# A minibinder against a Myroides Ig-like domain protein

The surface covered by the starting binder centred on a strand of the target, a bacterial Ig-like domain-containing protein from Myroides. This strand offered backbone hydrogen bonds and hydrophobic side chains, flanked by a threonine and a glutamate. The binder's fourth strand paired with it, its first helix lay alongside, and its second helix met the target's N-terminal segment.

Target sequence: MKKYILVSALAFGGVLLTSCQSKESKAEQVEEKVETSNSEMTSKELADQVEFKAVKEVYAEAPDMLKVKMKNNSTYTLNMGTDYSIAVLKNEEWTDFDMTGTAFTLMLQIVPVDEEVSFEMSLFKDIFTYDKGTYRFTKTINGGEHSFQKSVEFTIE

Starting binder, 85 residues: MSLLEKFIEAGKEIFPDYEVIDSIEAEYKDRKYAIVLLEKDENDLVFLFAEARPDGSLIGVAVQGGKLSEEELKEVKKELAEFLQ

In silico complex, binder last:
């Protein structure tokens, strides 16, 4: 079940939509170098145009999944893998979890311009134990040619 | 812009070397879906899938078929067929 999933079976009713594998070639590619000033925005400036927050930040017990929202106030469609890192705050320093043994589905998450997308991130409670404390989940996000990180925090009390 | 139109534009932006060769918008159990199929070469496909729920939440993903083995692609198609009926 955890293979992956998902696309296109709406056409499995078989009625159509399909198989129009193309036979056309495409085309005309393009001019390649078009580096305008817009592409010169820094990754930090782009990161500031993206909101990433947990729906709930305080828990009495570790949830199975952390529900989050990402809002794209930038001019680029955002994309990211499903992978993330987890850290816990110990002695005023973040200690990263060893993510060996975790698995992530092979797909891209997409956030179009001006949209807010919701998704969930597993705590991998079958691998990790969560005591009371503060935790941080961090994703790497792409937009245009930029890459940046955003994090959400939550607390188990 | 409709959910489908937004994801067609997003797909073109993320996968500029691909062409949109099919798309569909549908409703199922009070949720709205958009699916976009993009193709670069005969075996290099990308599937975009979007789900908008009544509470306003949105999910959007892309799956690159070209990074899947033939067996994995067969399983993805089978599971998708079962998902929608």
């Amino acid at each position: 079940m955890k293979k992956y999933i998902l696309v296109s079976a709406l056409a499995f009713g078989g009625v159509l939509l399909t198989s129009c594998q193309s036979k056309e070639s495409k085309a005309e590619q393009v001019e390649e170098k078009v580096e305008t000033s817009n592409s010169e925005m820094t990754s930090k400036e782009l990161a500031d145009q993206v909101e990433f927050k947990a729906v709930k930040e305080v828990y009495a017990e570790a949830p199975d999944m952390l529900k989050v929202k990402m809002k794209n106030n930038s001019t680029y469609t955002l994309n990211m893998g499903t992978d993330y890192s987890i850290a816990v705050l110990k002695n005023e320093e973040w200690t990263d979890f060893d993510m060996t043994g975790t698995a992530f589905t092979l797909m891209l998450q997409i956030v179009p311009v001006d949209e807010e997308v919701s998704f969930e991130m597993s705590l991998f409670k079958d691998i990790f134990t969560y005591d009371k404390g503060t935790y941080r989940f961090t994703k790497t996000i792409n937009g245009g040619e930029h890459s940046f990180q955003k994090s959400v925090e939550f607390t188990i009390e | 812009m409709s959910l489908l139109e937004k994801f067609i534009e997003a797909g073109k932006e993320i996968f500029p070397d691909y062409e949109v060769i099919d798309s569909i918008e549908a409703e199922y159990k009070d949720r709205k879906y958009a699916i976009v199929l993009l193709e670069k070469d005969e075996n290099d496909l990308v599937f975009l899938f979007a789900e908008a729920r009544p509470d306003g939440s949105l999910i959007g993903v892309a799956v690159q078929g070209g990074k899947l083995s033939e067996e994995e692609l067969k399983e993805v198609k089978k599971e998708l067929a079962e998902f929608l009926q």

All structures and binding outcomes here were computed, not measured. Each variant was made from, and compared with, the best design so far, called the template.

## 1. A62Y

The A62Y variant was predicted to engage the target far less strongly than the template. In the binder's fourth strand, A62 had made a backbone hydrogen bond with target L108 and rested against I110. With tyrosine, no reliable complex emerged, suggesting that the paired strands left no room for a ring. The replacement was dropped.

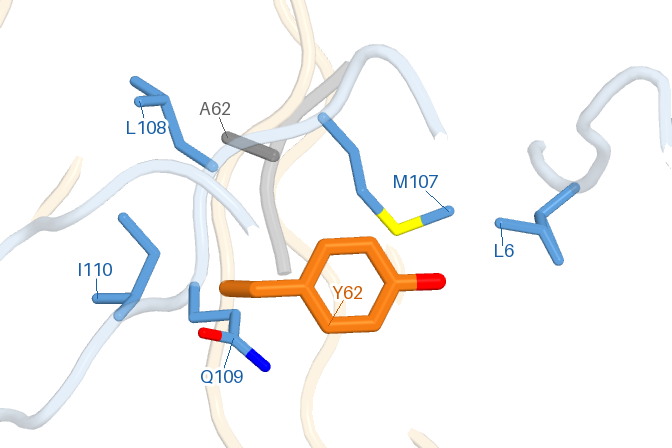
A62Y overlaid on the earlier pose near target L108 and I110, with the old side chain gray, the new orange and target residues blue. Dashes in these pictures mark polar contacts in a single prediction; the text counts only contacts that most of the models share.

## 2. I24P and A62E

Together, I24P and A62E made the modelled binder far less sticky, and both were discarded. Binder I24 had no consistent target contact, and the variant could not be placed with confidence. Proline may have disrupted the first strand, or glutamate may have put a charge against hydrophobic target I110; the effects could not be separated.

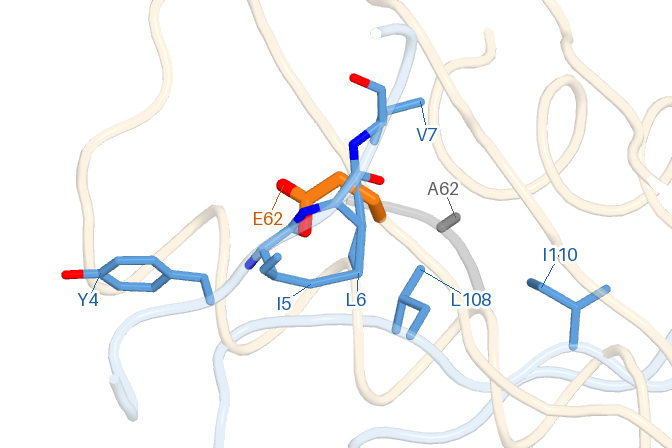
A62E overlaid on the earlier pose near target L108 and I110.

## 3. F7Y

On this prediction, F7Y would make binding stronger, and it entered the template. In the binder's first helix, both rings lay against target I110 and P112, although the pose moved. Tyrosine retained an aromatic face suited to these nonpolar partners, but no new contact explained the benefit of its hydroxyl.

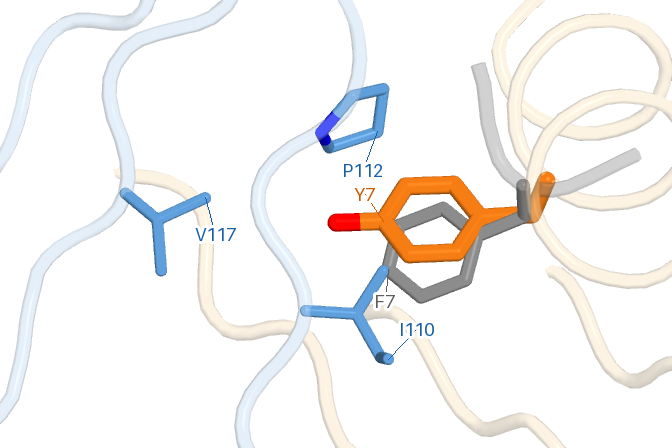
F7Y near target I110, P112 and V117, with the old binder overlaid on the new pose.

## 4. V63I

Predicted binding held steady with V63I, so the template stayed. Valine and isoleucine both met target M107 from the fourth strand; the extra carbon found no new partner.

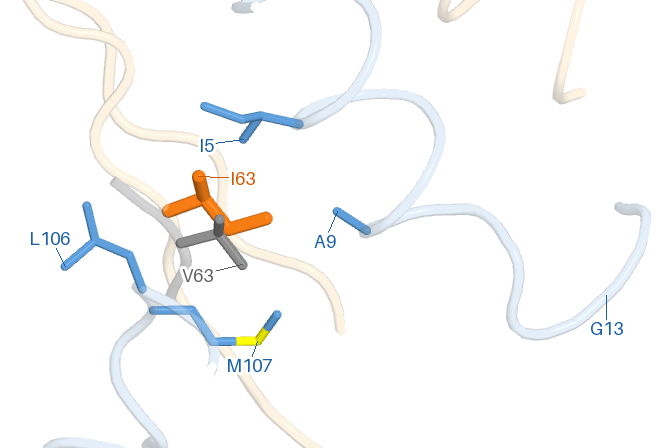
V63I near target L106 and M107.

## 5. A10Y and E79S

Against the template, the variant with A10Y and E79S ranked far lower for predicted binding and was set aside. Binder A10 had touched target T77, while E79, in the second helix, had touched target I5. No dependable pose remained. Crowding by tyrosine was plausible, but a contribution from the shorter serine could not be excluded.

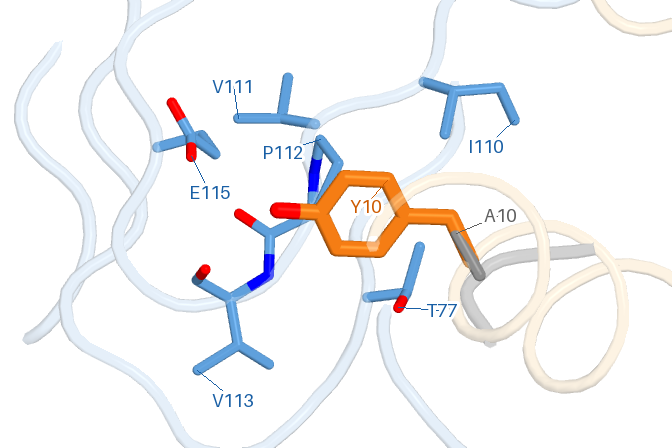
A10Y overlaid on the earlier pose near target T77, I110 and P112.

## 6. S57E and G65L

The variant combining S57E and G65L engaged the target more strongly in the model and became the template. Binder S57 had only grazed target S118; the longer, negatively charged glutamate leaned on it and formed a salt bridge with target K67. Position 65, further along the fourth strand, had no lasting contact before or after. The contacts pointed to E57, but neither replacement was tested alone.

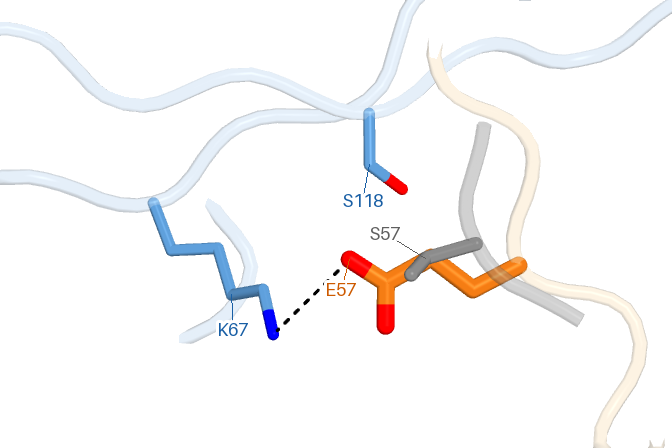
S57E near target K67 and S118.

## 7. A52R

A52R rendered the binder stickier in the prediction and was carried forward. Alanine in the third strand had made no regular target contact, whereas arginine reached target E115 and formed a salt bridge, a likely source of the gain. As the pose adjusted, binder E57 also hydrogen-bonded to target S118, and binder E79 regained contact with target I5.

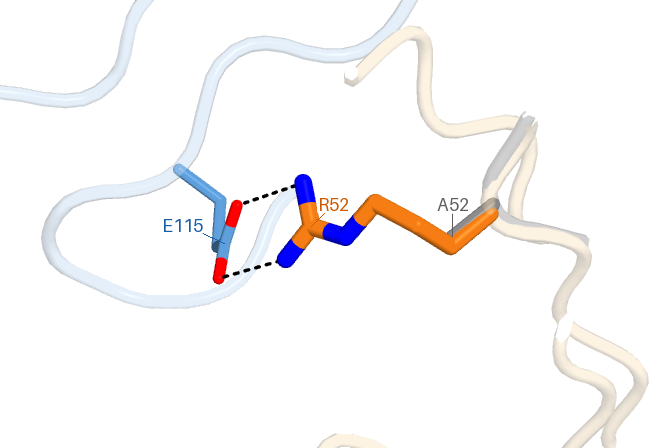
A52R beside target E115.

## 8. V63I

On the updated template, V63I was expected to make no difference to binding and was not retained. Valine had brushed target M107, and isoleucine brushed both A9 and M107. Binder F47 also met target L10, without evident benefit.

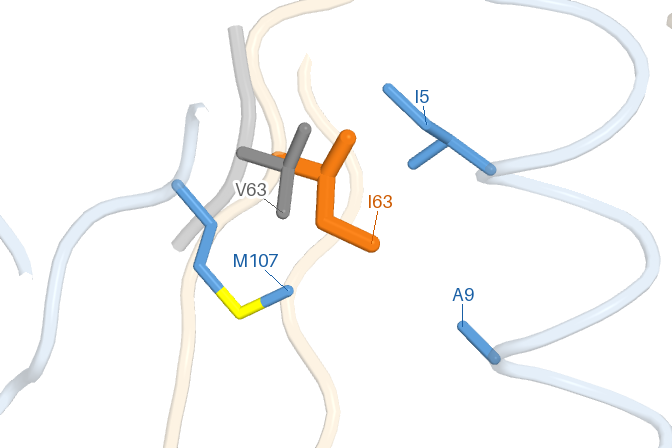
V63I near target A9 and M107, with the old binder overlaid on the new pose.

## 9. L65E

The computed verdict on L65E was unchanged binding, and leucine stayed. It had lacked a stable target partner; glutamate just reached target I5, while binder E79 lost contact there. Position 65 apparently did not need a hydrophobic side chain.

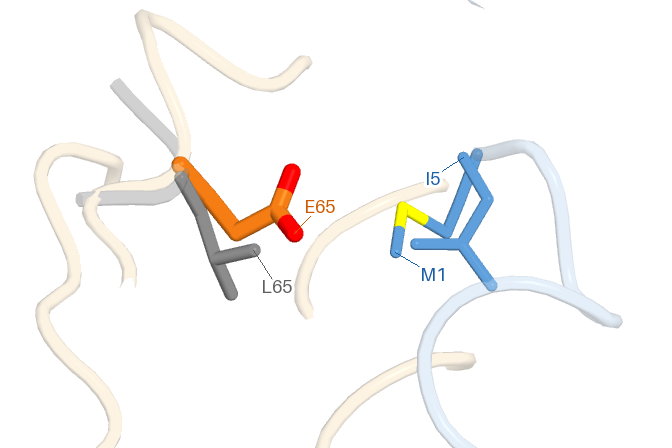
L65E near target M1 and I5, with the old binder overlaid on the new pose.

## 10. Y33H

The Y33H variant ranked level with the template for predicted binding and was not adopted. Neither ring, in the second strand, consistently touched the target. Binder E79 again left target I5 at no apparent cost.

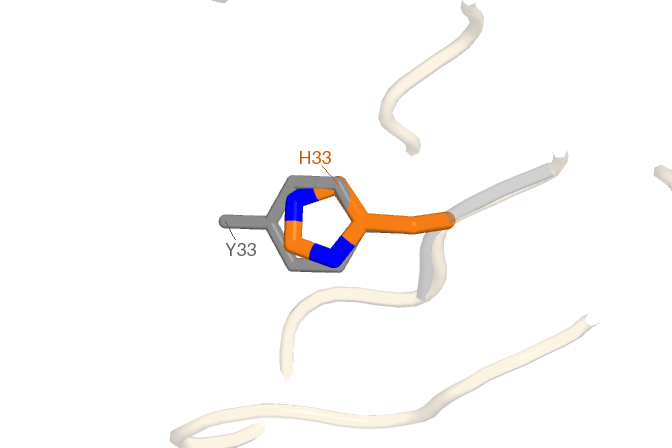
Y33H, with the old binder overlaid on the new pose and no target residue close enough to draw.

## 11. V63I and F83I

With V63I and F83I, the modelled binder engaged the target about as strongly as the template, which stood. Binder I63 settled against target L10 and M107, and binder F47 also reached L10. In the second helix, replacing F83 removed its contact with target K3. These changes may have offset each other, or all mattered little.

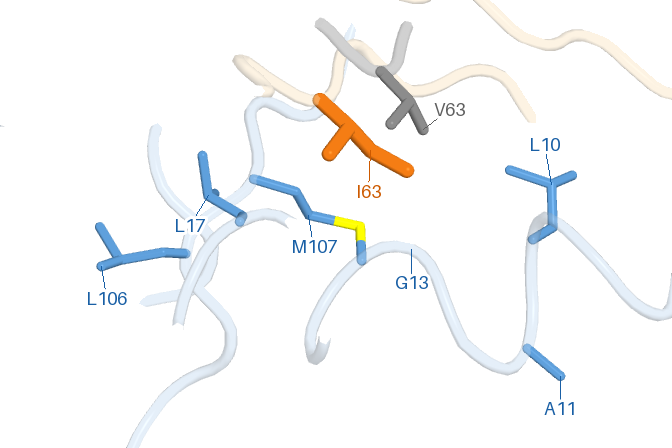
V63I near target L10 and M107.

## 12. A10L

A10L left the binder far less sticky in the prediction and was rejected. Leucine kept alanine's contact with target T77 and added P112, but the pose changed. Binder Y7 lost target I110, and binder E13 lost both its packing against T77 and its hydrogen bond to that residue's backbone. New contacts from binder F47, L58 and V63 to target L10, P112 and A9, respectively, did not compensate. The larger side chain probably pushed the first helix out of its seat, a reading also consistent with the A10Y variant.

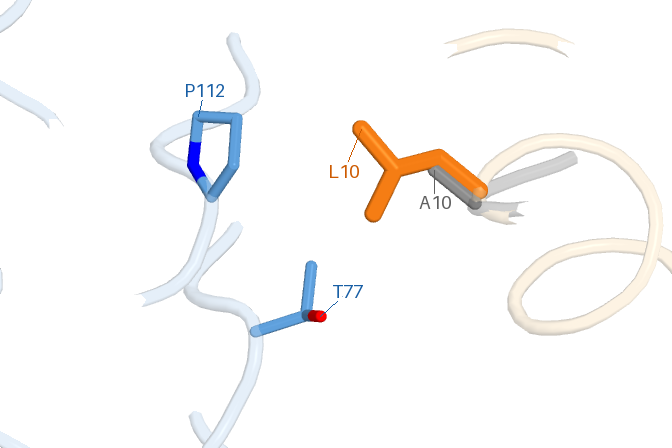
A10L near target T77 and P112, with the old binder overlaid on the new pose.

## 13. E9N and V63I

By this prediction, E9N with V63I would leave binding much the same, and neither was kept. Position 9, in the first helix, had no persistent target contact with or without its charge. Binder I63 exchanged valine's glancing contact with target M107 for packing against L10.

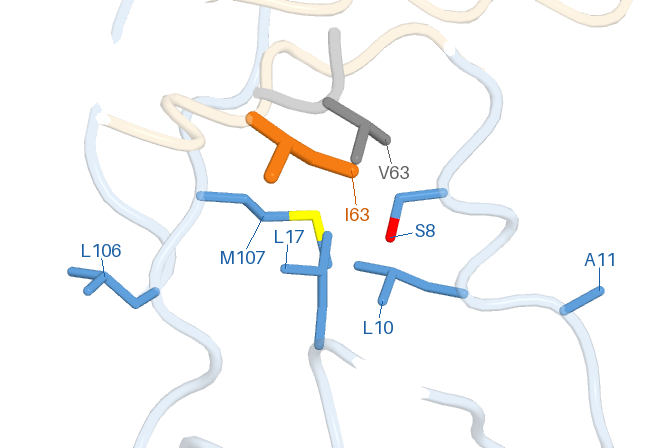
V63I near target L10 and M107.

## 14. I24A

Computed binding remained steady with I24A, leaving the template in place. Neither side chain engaged the target consistently from the first strand, and binder E79 slipped off target I5. Isoleucine's bulk seemed dispensable for binding, though this said little about proline.

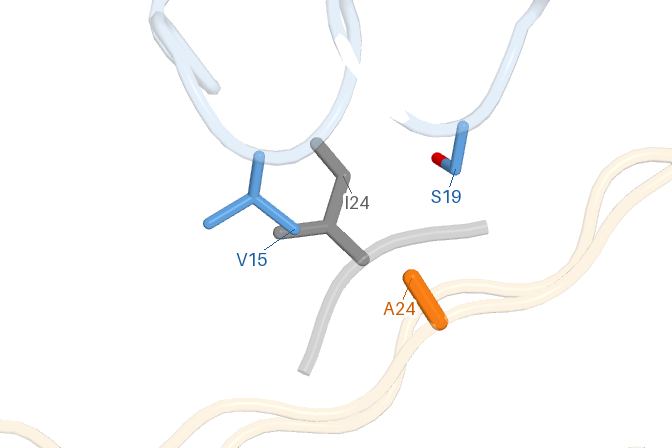
I24A with target V15 and S19, the old binder overlaid on the new pose.

## 15. V76L

The V76L variant matched the template in predicted binding and was not pursued. Both hydrophobic side chains, in the second helix, lacked a regular target partner.

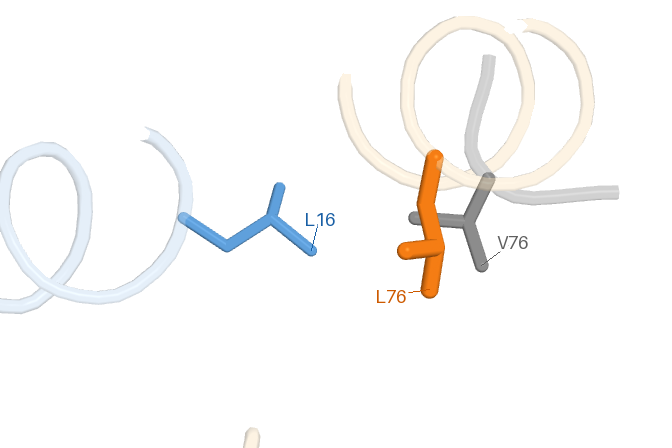
V76L with target L16, the old binder overlaid on the new pose.

## 16. V63K

The V63K variant was predicted to bind about as strongly as the template, and valine remained. Lysine traded a light touch on target M107 for a hydrogen bond to the backbone of target L106, while binder E79 lost target I5. Like isoleucine, it was accommodated without advantage, suggesting a permissive site.

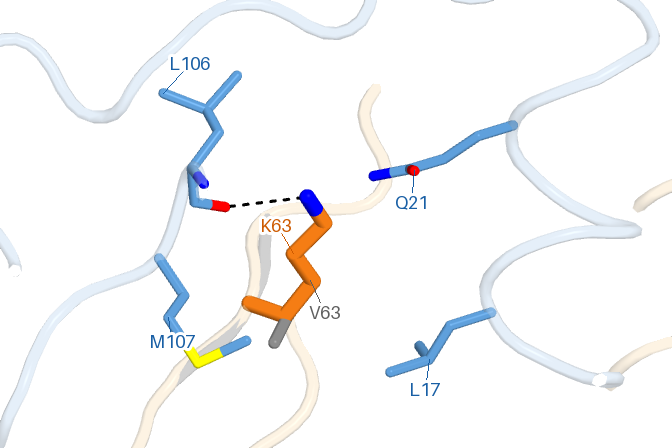
V63K near target L106 and M107, with the old binder overlaid on the new pose.

## 17. Q64I

Q64I made the modelled binder neither more nor less sticky and was left out. Glutamine in the fourth strand had no sustained target contact. Isoleucine only skimmed target L17 and L108, probably burying too little surface to matter.

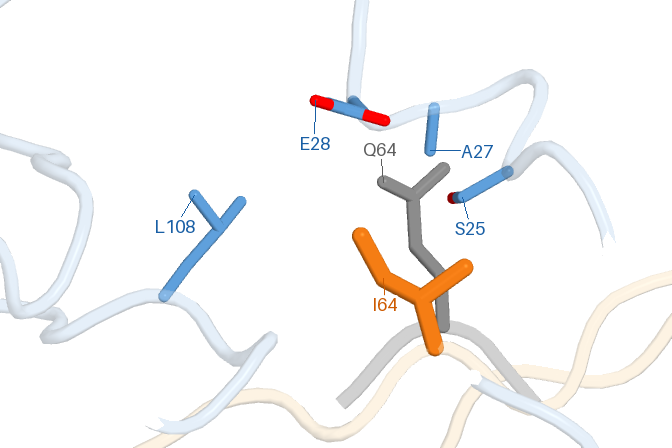
Q64I near target L108, with the old binder overlaid on the new pose.

## What the predictions favored

The best design was variant 7, carrying F7Y, A52R, S57E and G65L. Its predicted binding far surpassed that of the starting binder, and its interface was modelled with confidence.

Final binder: MSLLEKYIEAGKEIFPDYEVIDSIEAEYKDRKYAIVLLEKDENDLVFLFAERRPDGELIGVAVQLGKLSEEELKEVKKELAEFLQ

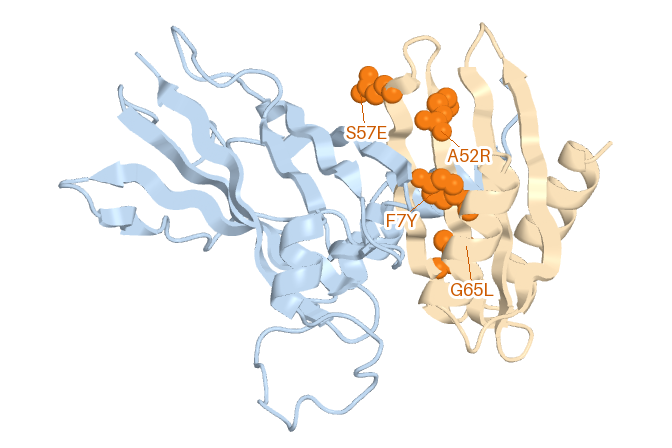
The final complex, with the target pale blue, the binder pale orange and side chains differing from the start as orange spheres.

The favored interface rested on backbone pairing of binder L58, G60 and A62 with target S118, I110 and L108, respectively. Hydrophobic side chains surrounded it: binder Y7, I14 and A62 covered target I110, while binder F15, L58 and V61 met target L108, V117 and M107. At position 7, tyrosine was preferred to phenylalanine.

Polar contacts completed the site. The predictions favored positive charge at target E115, supplied by binder K6 and R52, and retained the hydrogen bonds from binder E13 to target T77. Binder E57 hydrogen-bonded to target S118, although its salt bridge with K67 was absent from the final model and its benefit was never separated from G65L.

Above all, the predictions favored keeping alanine at binder positions 10 and 62, where every variant with a larger side chain fared far worse. Added peripheral contacts, such as those from positions 63 and 64, brought no predicted gain. The models favored a close fit around target T77 and I110, with long charged side chains reaching partners at its rim.